# Editing a minibinder against an AraC/XylS-type helix-turn-helix protein

The target was an HTH araC/xylS-type domain-containing protein from Acidobacteriota, possibly a single domain of it, with this sequence: MNKADSRDTADRLSAIVANSLDTQAKTQDLARQAYQSRTQFHRLFRIVVEETPGAMRRRLLLERAAYQLAHTGMSVTDVALDANYGSLEAFTRGFRKAFRISPSLYRRMRDPHFH

The starting design was an 81-residue minibinder: MKFIEIQYKGKRVFVTIGKNSPYSKGYPSYYVSIEGRVEFLSRDKEKVLEKAMEILEKYASDIPREKLEKELEEVFEEINA

Computed backbone of the complex, before any changes:
């Protein structure tokens, strides 16, 4: 697979993950959309995207969580659940790693004028 | 990530543009979303910029294209900083 084909493949597989965020799709469903077995999907994804589908999904869910904290009335607990975290503590740690501040502080700093 | 606020049929609509960078040495992907739902994601910044412009023209059709382009250019510079 040449570089151009690899990038196009990476974009296609990434789109499958990105389009699944609001449904909390399982890995089996993502692989089916790619016409791959679950094992082949994970292997191909790691080769061309250079991370796991789960890792990418987690980061995109954190980006959506930031939107939810800034612009919706969802509680931090509900945002954590919607981001598919099993606990508020795990969500807080993941969010702080990505955004350098806690979810609660991020919400307090939310601003319709945020730029 | 950066938010672009648009008024559409009397409602506020937030368009988000961001860079999804892997924790490992993978390449970053750019994305555009509407109200938190990702609409398009690609490693090709130009493709995402084009998609974002398409979305902005649809939702903010009463705003001149030049103004939307300027806003979008500023956003992309900020997420790349």
């Amino acid at each position: 697979m040449n570089k151009a084909d690899s990038r196009d493949t990476a974009d296609r597989l990434s789109a499958i993950v990105a389009n699944s965020l609001d449904t909390q799709a399982k890995t089996q469903d993502l692989a089916r959309q790619a016409y791959q077995s679950r094992t082949q999907f994970h292997r191909l994804f790691r080769i061309v995207v250079e991370e796991t589908p789960g890792a990418m999904r987690r980061r995109l869910l954190l980006e959506r969580a930031a939107y939810q904290l800034a612009h919706t009335g969802m509680s931090v607990t509900d945002v954590a659940l919607d981001a598919n975290y099993g606990s508020l503590e795990a969500f807080t740690r993941g969010f702080r790693k990505a955004f350098r501040i806690s979810p609660s502080l991020y919400r307090r700093m939310r601003d319709p004028h945020f730029h | 990530m950066k938010f672009i606020e648009i008024q559409y049929k009397g409602k506020r609509v937030f368009v988000t543009i961001g860079k999804n960078s892997p924790y490992s040495k993978g390449y970053p992907s750019y994305y555009v979303s509407i109200e938190g739902r990702v609409e398009f994601l690609s490693r090709d910044k130009e493709k995402v910029l084009e998609k974002a412009m398409e979305i902005l023209e649809k939702y903010a059709s009463d705003i001149p294209r030049e103004k939307l382009e300027k806003e979008l250019e500023e956003v992309f510079e900020e997420i790349n900083a």

The site was mostly helical. Target A18, M56 and L60 offered nonpolar surface, Y67, H71 and F99 offered rings, and D8, D11, E50 and E63 supplied negative charge. The binder initially set F3, F14 and E35 against target Y67, Y31 against target E63, and V38 and L41 against target A18 and L60, respectively. All structures and outcomes described here were computed, not measured.

## Trial 1: K19→P/E71→K

K19→P/E71→K improved predicted binding, and both edits were carried forward. Binder position 19, in a loop, only grazed target E63 before and after, while K71 in helix 2 gained packing against target F114. The binder shifted, bringing its S21 against target F99 and into a hydrogen bond with the backbone of target A98. Binder Y23 also reached that alanine, while P22 left target R59. Proline may have stiffened the loop, but neither edit was tested alone.

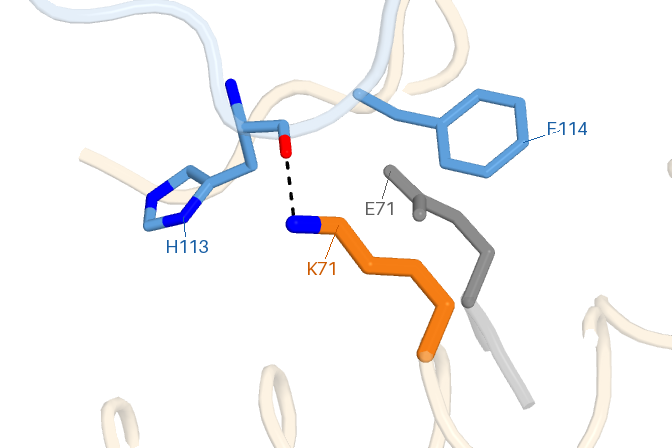
E71→K near target H113 and F114, with the old side chain gray, the new one orange and target residues blue. Each close-up shows one of several predicted models, with close polar atoms joined by dashes; some don't hold up in repeat predictions, and the text doesn't count them.

## Trial 2: S29→T

S29→T greatly reduced predicted binding relative to the best design so far and was dropped. Threonine added a methyl group at a loop position that, with either residue, scarcely reached target R59. The binder moved, and its S21 exchanged contacts with target A98 and F99 for packing against target R59. The contacts of position 29 itself did not explain so large a loss.

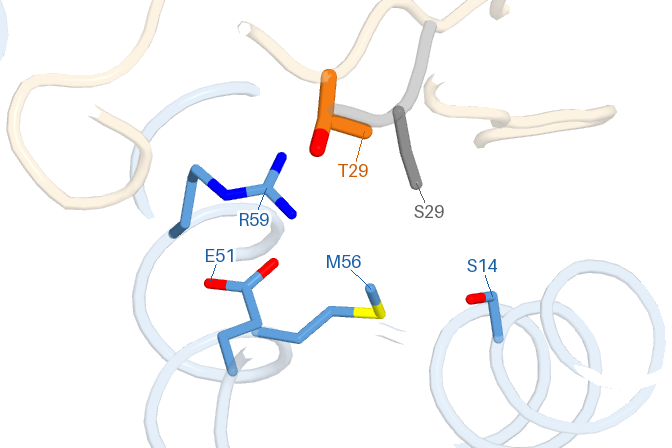
S29→T with target S14, E51, M56 and R59.

## Trial 3: E5→L/N20→Y

With E5→L/N20→Y, predicted binding was sharply reduced, and the pair was discarded. Binder E5, in strand 1, had made no lasting target contact, whereas loop residue N20 had hydrogen-bonded through its backbone to target E63. The variant could not be placed reliably on the target. A bulky tyrosine may have disturbed the loop, although the strand edit could also have contributed.

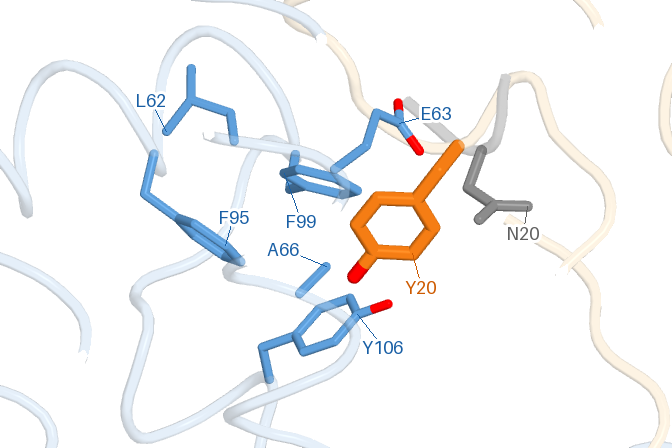
N20→Y laid onto the earlier design's pose, near target E63, A66, F99 and Y106.

## Trial 4: E5→G/Y31→K

E5→G/Y31→K strongly reduced predicted binding and was not kept. Binder Y31, in strand 3, had both packed against target E63 and hydrogen-bonded to it. Lysine removed that ring, while glycine at binder position 5 may have loosened strand 1. No dependable model of the complex emerged, and the two effects could not be separated here.

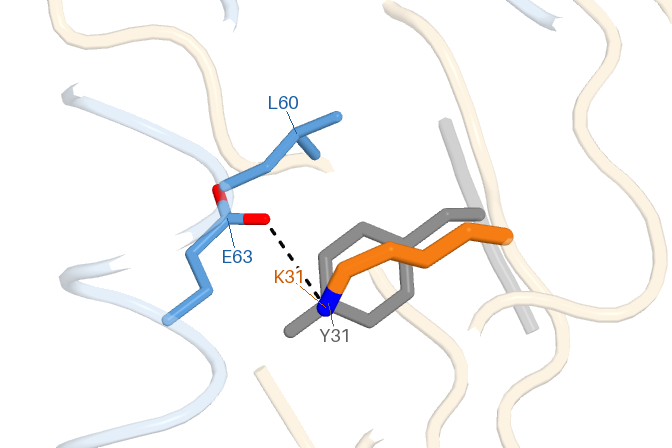
Y31→K beside target L60 and E63.

## Trial 5: E35→G

Predicted binding was greatly reduced by E35→G, so the glutamate stayed. This binder loop residue had formed a hydrogen bond with target Y67, whose hydroxyl is a natural partner for a carboxylate. With glycine, the binder's placement became uncertain. Losing the side chain and freeing the backbone could each have contributed.

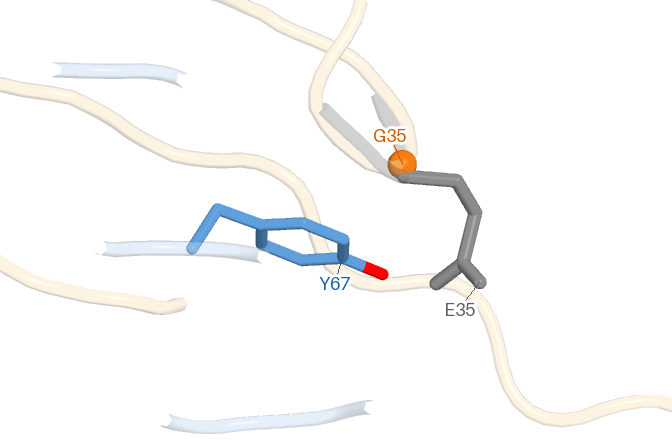
E35→G beside target Y67.

## Trial 6: V38→I

V38→I improved predicted binding and became part of the best design so far. In binder strand 4, valine had rested against target A18. Isoleucine kept that contact and also reached target L60. It is one carbon larger yet retains valine's branch next to the backbone, so it probably filled more of this nonpolar patch while still suiting the strand.

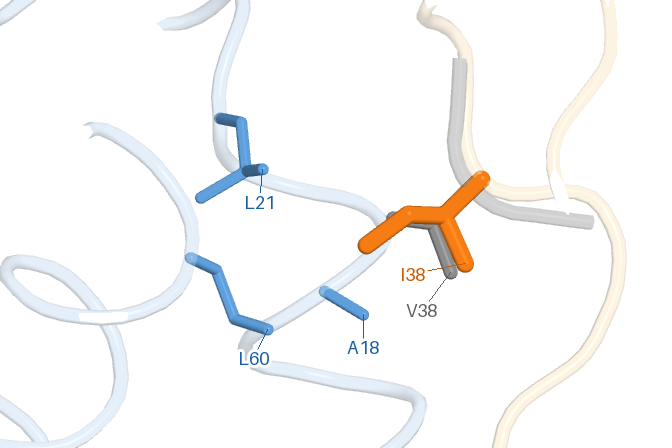
V38→I among target A18, L21 and L60.

## Trial 7: I38→L

After I38→L, predicted binding was severely reduced, and isoleucine was retained. Binder I38 had spanned target A18 and L60, but the leucine variant had no reliable placement. The two residues are equal in size and similarly hydrophobic, which points to shape. Leucine branches one carbon farther out than valine or isoleucine, and may have fitted the patch or the strand less well.

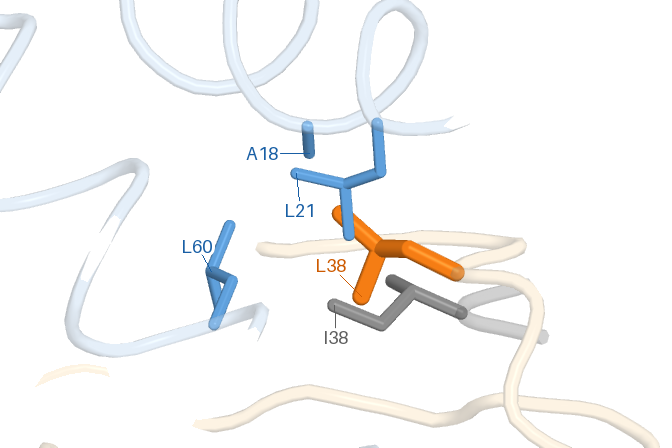
I38→L among target A18, L21 and L60.

## Trial 8: E35→Y/R43→K

The pair E35→Y/R43→K greatly reduced predicted binding and was rejected. Binder Y35 still lay against target Y67 but lacked glutamate's hydrogen bond. In another binder loop, K43 kept the backbone hydrogen bond to target D11, bonded to the target backbone at V49 instead of V48, and lost arginine's salt bridge with target E50. Binder Y27 also left target E51. Either lost polar interaction may have mattered; keeping the positive charge did not preserve the salt bridge.

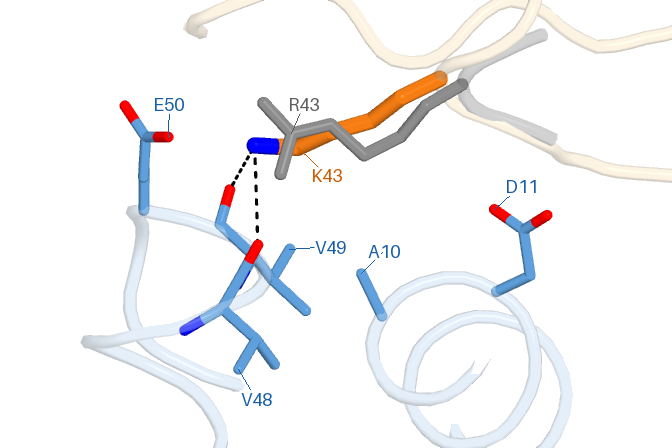
R43→K with target D11, V48, V49 and E50.

## Trial 9: F3→K/R43→E

F3→K/R43→E left predicted binding sharply reduced, and neither edit was kept. Binder F3, in strand 1, had packed against target Y67 and H71, and binder R43 had engaged target D11, V48 and E50. The new contacts were uncertain. Placing glutamate near two target acids plausibly caused repulsion, but the simultaneous loss of the aromatic ring could also account for the result.

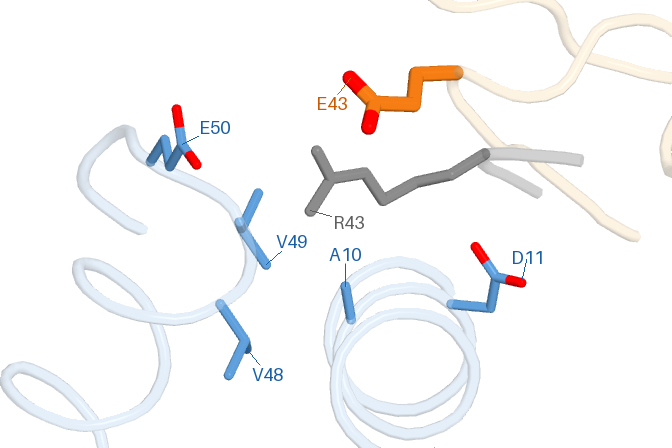
R43→E with target D11, V48, V49 and E50.

## Trial 10: Y31→K

On its own, Y31→K greatly reduced predicted binding and was discarded. Lysine formed a salt bridge with target E63 in place of tyrosine's hydrogen bond and packing. Meanwhile, binder N20 lost its backbone hydrogen bond to that glutamate, and binder S21 moved from target F99 to R59. The ring apparently supported the surrounding interface in a way that a flexible, complementary charge could not.

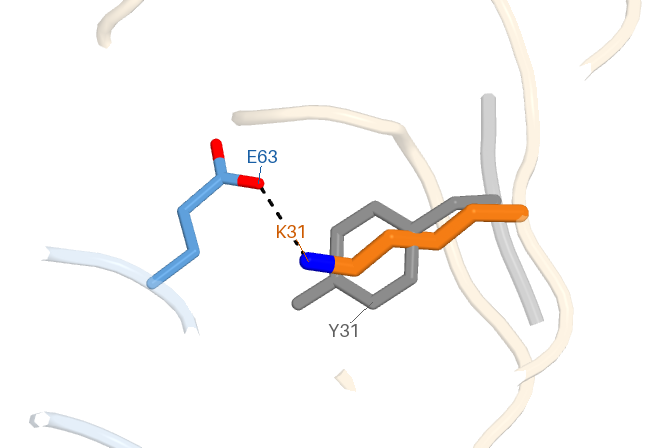
Y31→K facing target E63.

## Trial 11: F14→H/S21→R/L41→P

Together, F14→H/S21→R/L41→P strongly reduced predicted binding, and all three were dropped. Binder H14, in strand 2, preserved the packing against target Y67 and H71. Binder R21 lost the loop's contacts with target E63, A98 and F99. In strand 4, P41 traded target L60 for S14, A15, A18 and M56. The detached loop residue is one plausible cause; another is proline, which lacks the backbone NH used in strand pairing.

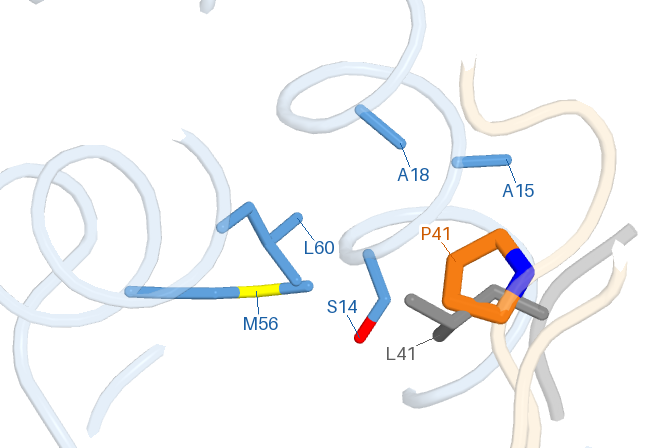
L41→P with target S14, A15, A18, M56 and L60.

## Trial 12: F3→Y/I38→L/L41→K

Predicted binding was severely reduced with F3→Y/I38→L/L41→K, which was set aside. Binder F3 had contacted target Y67 and H71, while binder I38 and L41 both met target L60. No trustworthy arrangement replaced these contacts. I38→L had already been damaging alone, so the result said little about the added hydroxyl at position 3 or the charge at position 41.

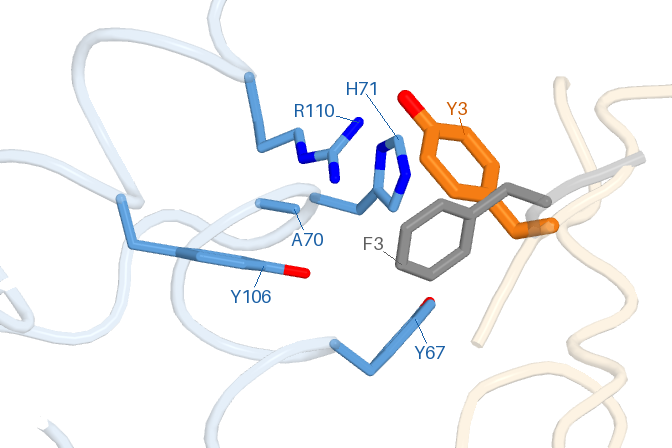
F3→Y laid onto the earlier design's pose, near target Y67, A70 and H71.

## Trial 13: F14→L

F14→L left predicted binding essentially unchanged, and the best design so far kept phenylalanine. Leucine in binder strand 2 still packed against target H71 but no longer against Y67, and binder Y27 lost contact with target E51. A smaller hydrophobic side chain thus seemed sufficient here, and neither lost contact appeared essential.

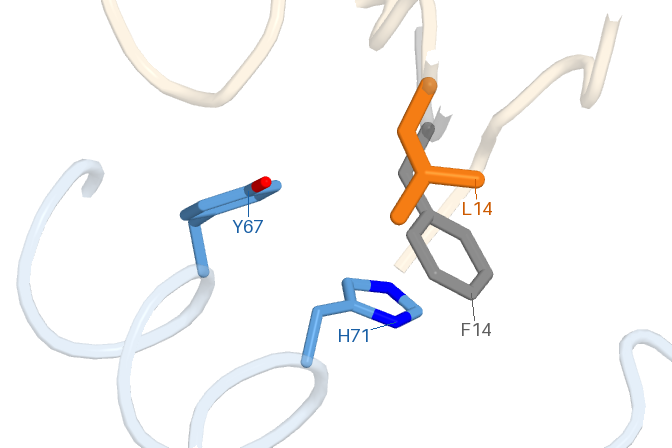
F14→L beside target Y67 and H71.

## Trial 14: F14→N/E35→I

F14→N/E35→I greatly reduced predicted binding and was not adopted. Both original binder residues had touched target Y67, with F14 also reaching target H71. The variant's position on the target was unresolved. Asparagine offered less nonpolar surface, and isoleucine could not make glutamate's hydrogen bond. The latter explanation fitted the glycine and tyrosine variants at position 35, although this pair did not isolate it.

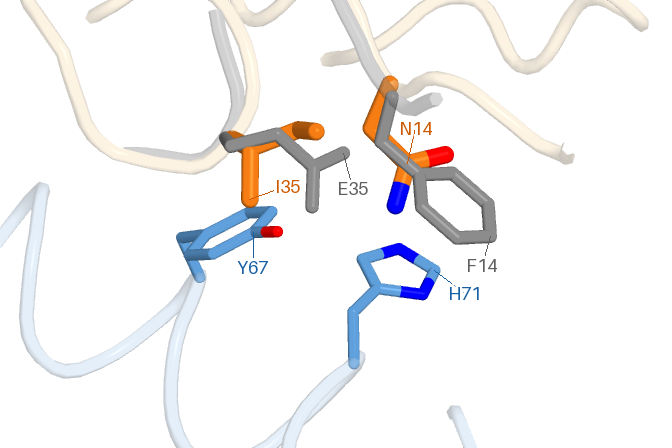
F14→N/E35→I laid onto the earlier design's pose, beside target Y67 and H71.

## Trial 15: F3→R/I38→L/L41→E

With F3→R/I38→L/L41→E, predicted binding was sharply reduced, and the edits were discarded. Charges replaced the binder side chains that had covered target Y67 and H71 (F3) and target L60 (L41), and no convincing complex was obtained. Burying those charges may have been costly, but I38→L alone could explain the loss.

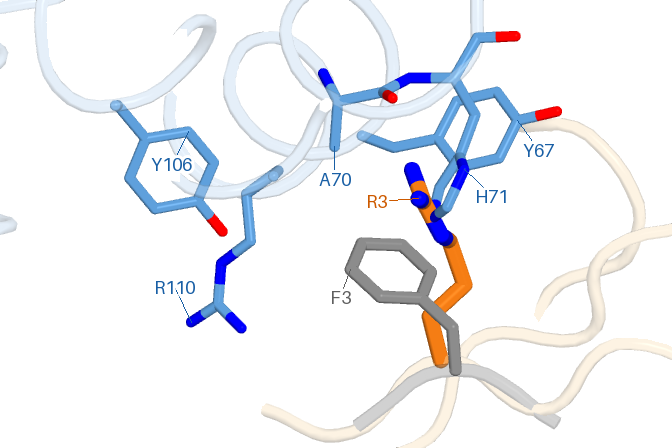
F3→R laid onto the earlier design's pose, near target Y67, H71 and R110.

## Trial 16: K2→A/I6→V/S29→T

K2→A/I6→V/S29→T improved predicted binding, and all three edits were carried forward. Binder positions 2, in a loop, and 6, in strand 1, had no persistent target contact before or after. Binder S29 had only brushed target S14 and M56, whereas T29 packed against M56. Binder L41 moved from target L60 onto S14, A15 and A18.

S29→T had been strongly unfavorable in trial 2, so its effect probably depended on context. The two accompanying edits, or the isoleucine since installed at position 38, may have let threonine sit differently. No single edit could be credited.

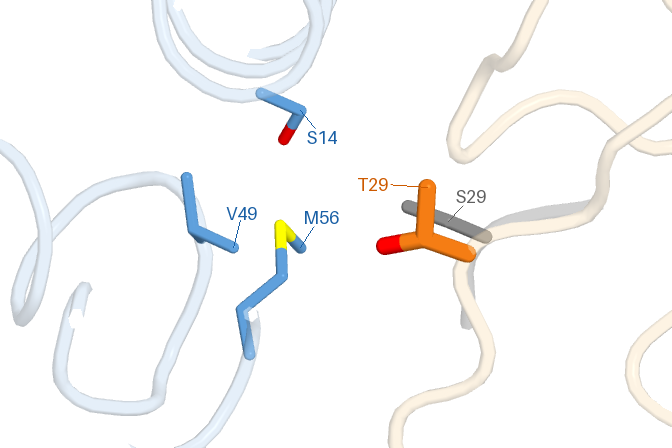
S29→T with target S14, V49 and M56.

## Trial 17: L41→A/S42→E

L41→A/S42→E greatly reduced predicted binding and was rejected. In binder strand 4, L41 had covered target S14, A15 and A18, and S42 had hydrogen-bonded to target D11. The variant could not be positioned with confidence. Alanine probably gave up packing, while glutamate may have been repelled by the aspartate that serine had bonded to.

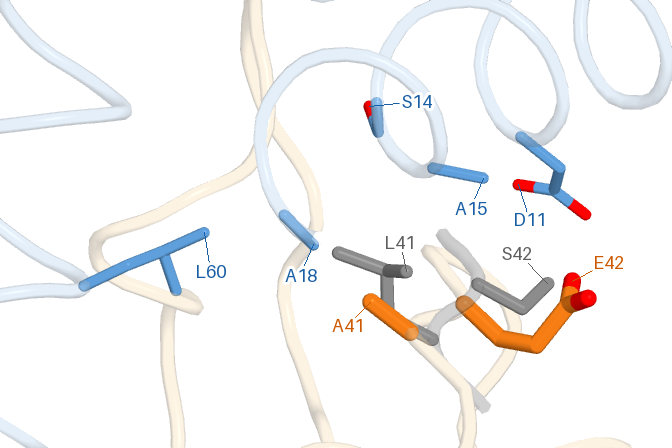
L41→A/S42→E laid onto the earlier design's pose, near target D11, S14, A15 and A18.

## The resulting design and what the target favors

The best design overall came from trial 16 and carried K2→A/I6→V/K19→P/S29→T/V38→I/E71→K. Its predicted binding was greatly improved over the start, and its interface was modelled with confidence.

Its sequence was: MAFIEVQYKGKRVFVTIGPNSPYSKGYPTYYVSIEGRIEFLSRDKEKVLEKAMEILEKYASDIPREKLEKKLEEVFEEINA

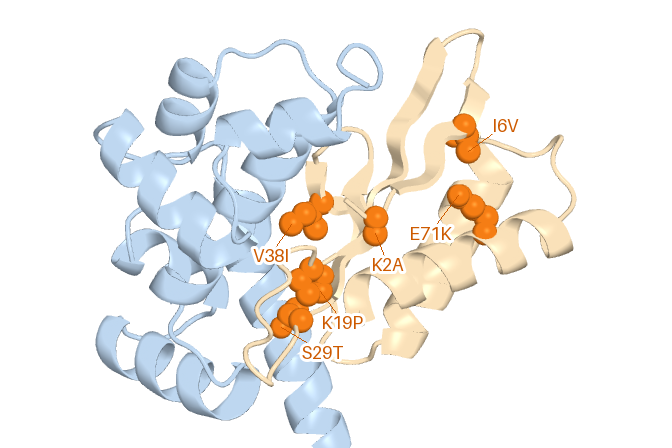
The whole final complex, with the target pale blue, the binder pale orange and side chains that differ from the start as orange spheres.

The predictions favor closely fitted nonpolar side chains over the target's helices. The clearest case is isoleucine at binder position 38, against target A18 and L60, where valine did less well and leucine far worse. Binder L41 covered target S14, A15 and A18, and binder F3 met target H71, though neither was edited alone. Binder position 14 accepted phenylalanine or leucine, while T29, against target M56, was favored only in combination with other edits.

Around this packing, the predictions favor specific polar partners: binder Y31 and the backbone of N20 and S21 for target E63, binder E35 for target Y67, and, on evidence from combined edits, binder S42 and R43 for target D11 and E50. They argue against trading Y31 for lysine, even to gain a salt bridge, and against removing the E35 side chain. More tentatively, they disfavor acids at binder positions 42 and 43, charges at 3 and 41, and bulky residues at 20 and 21.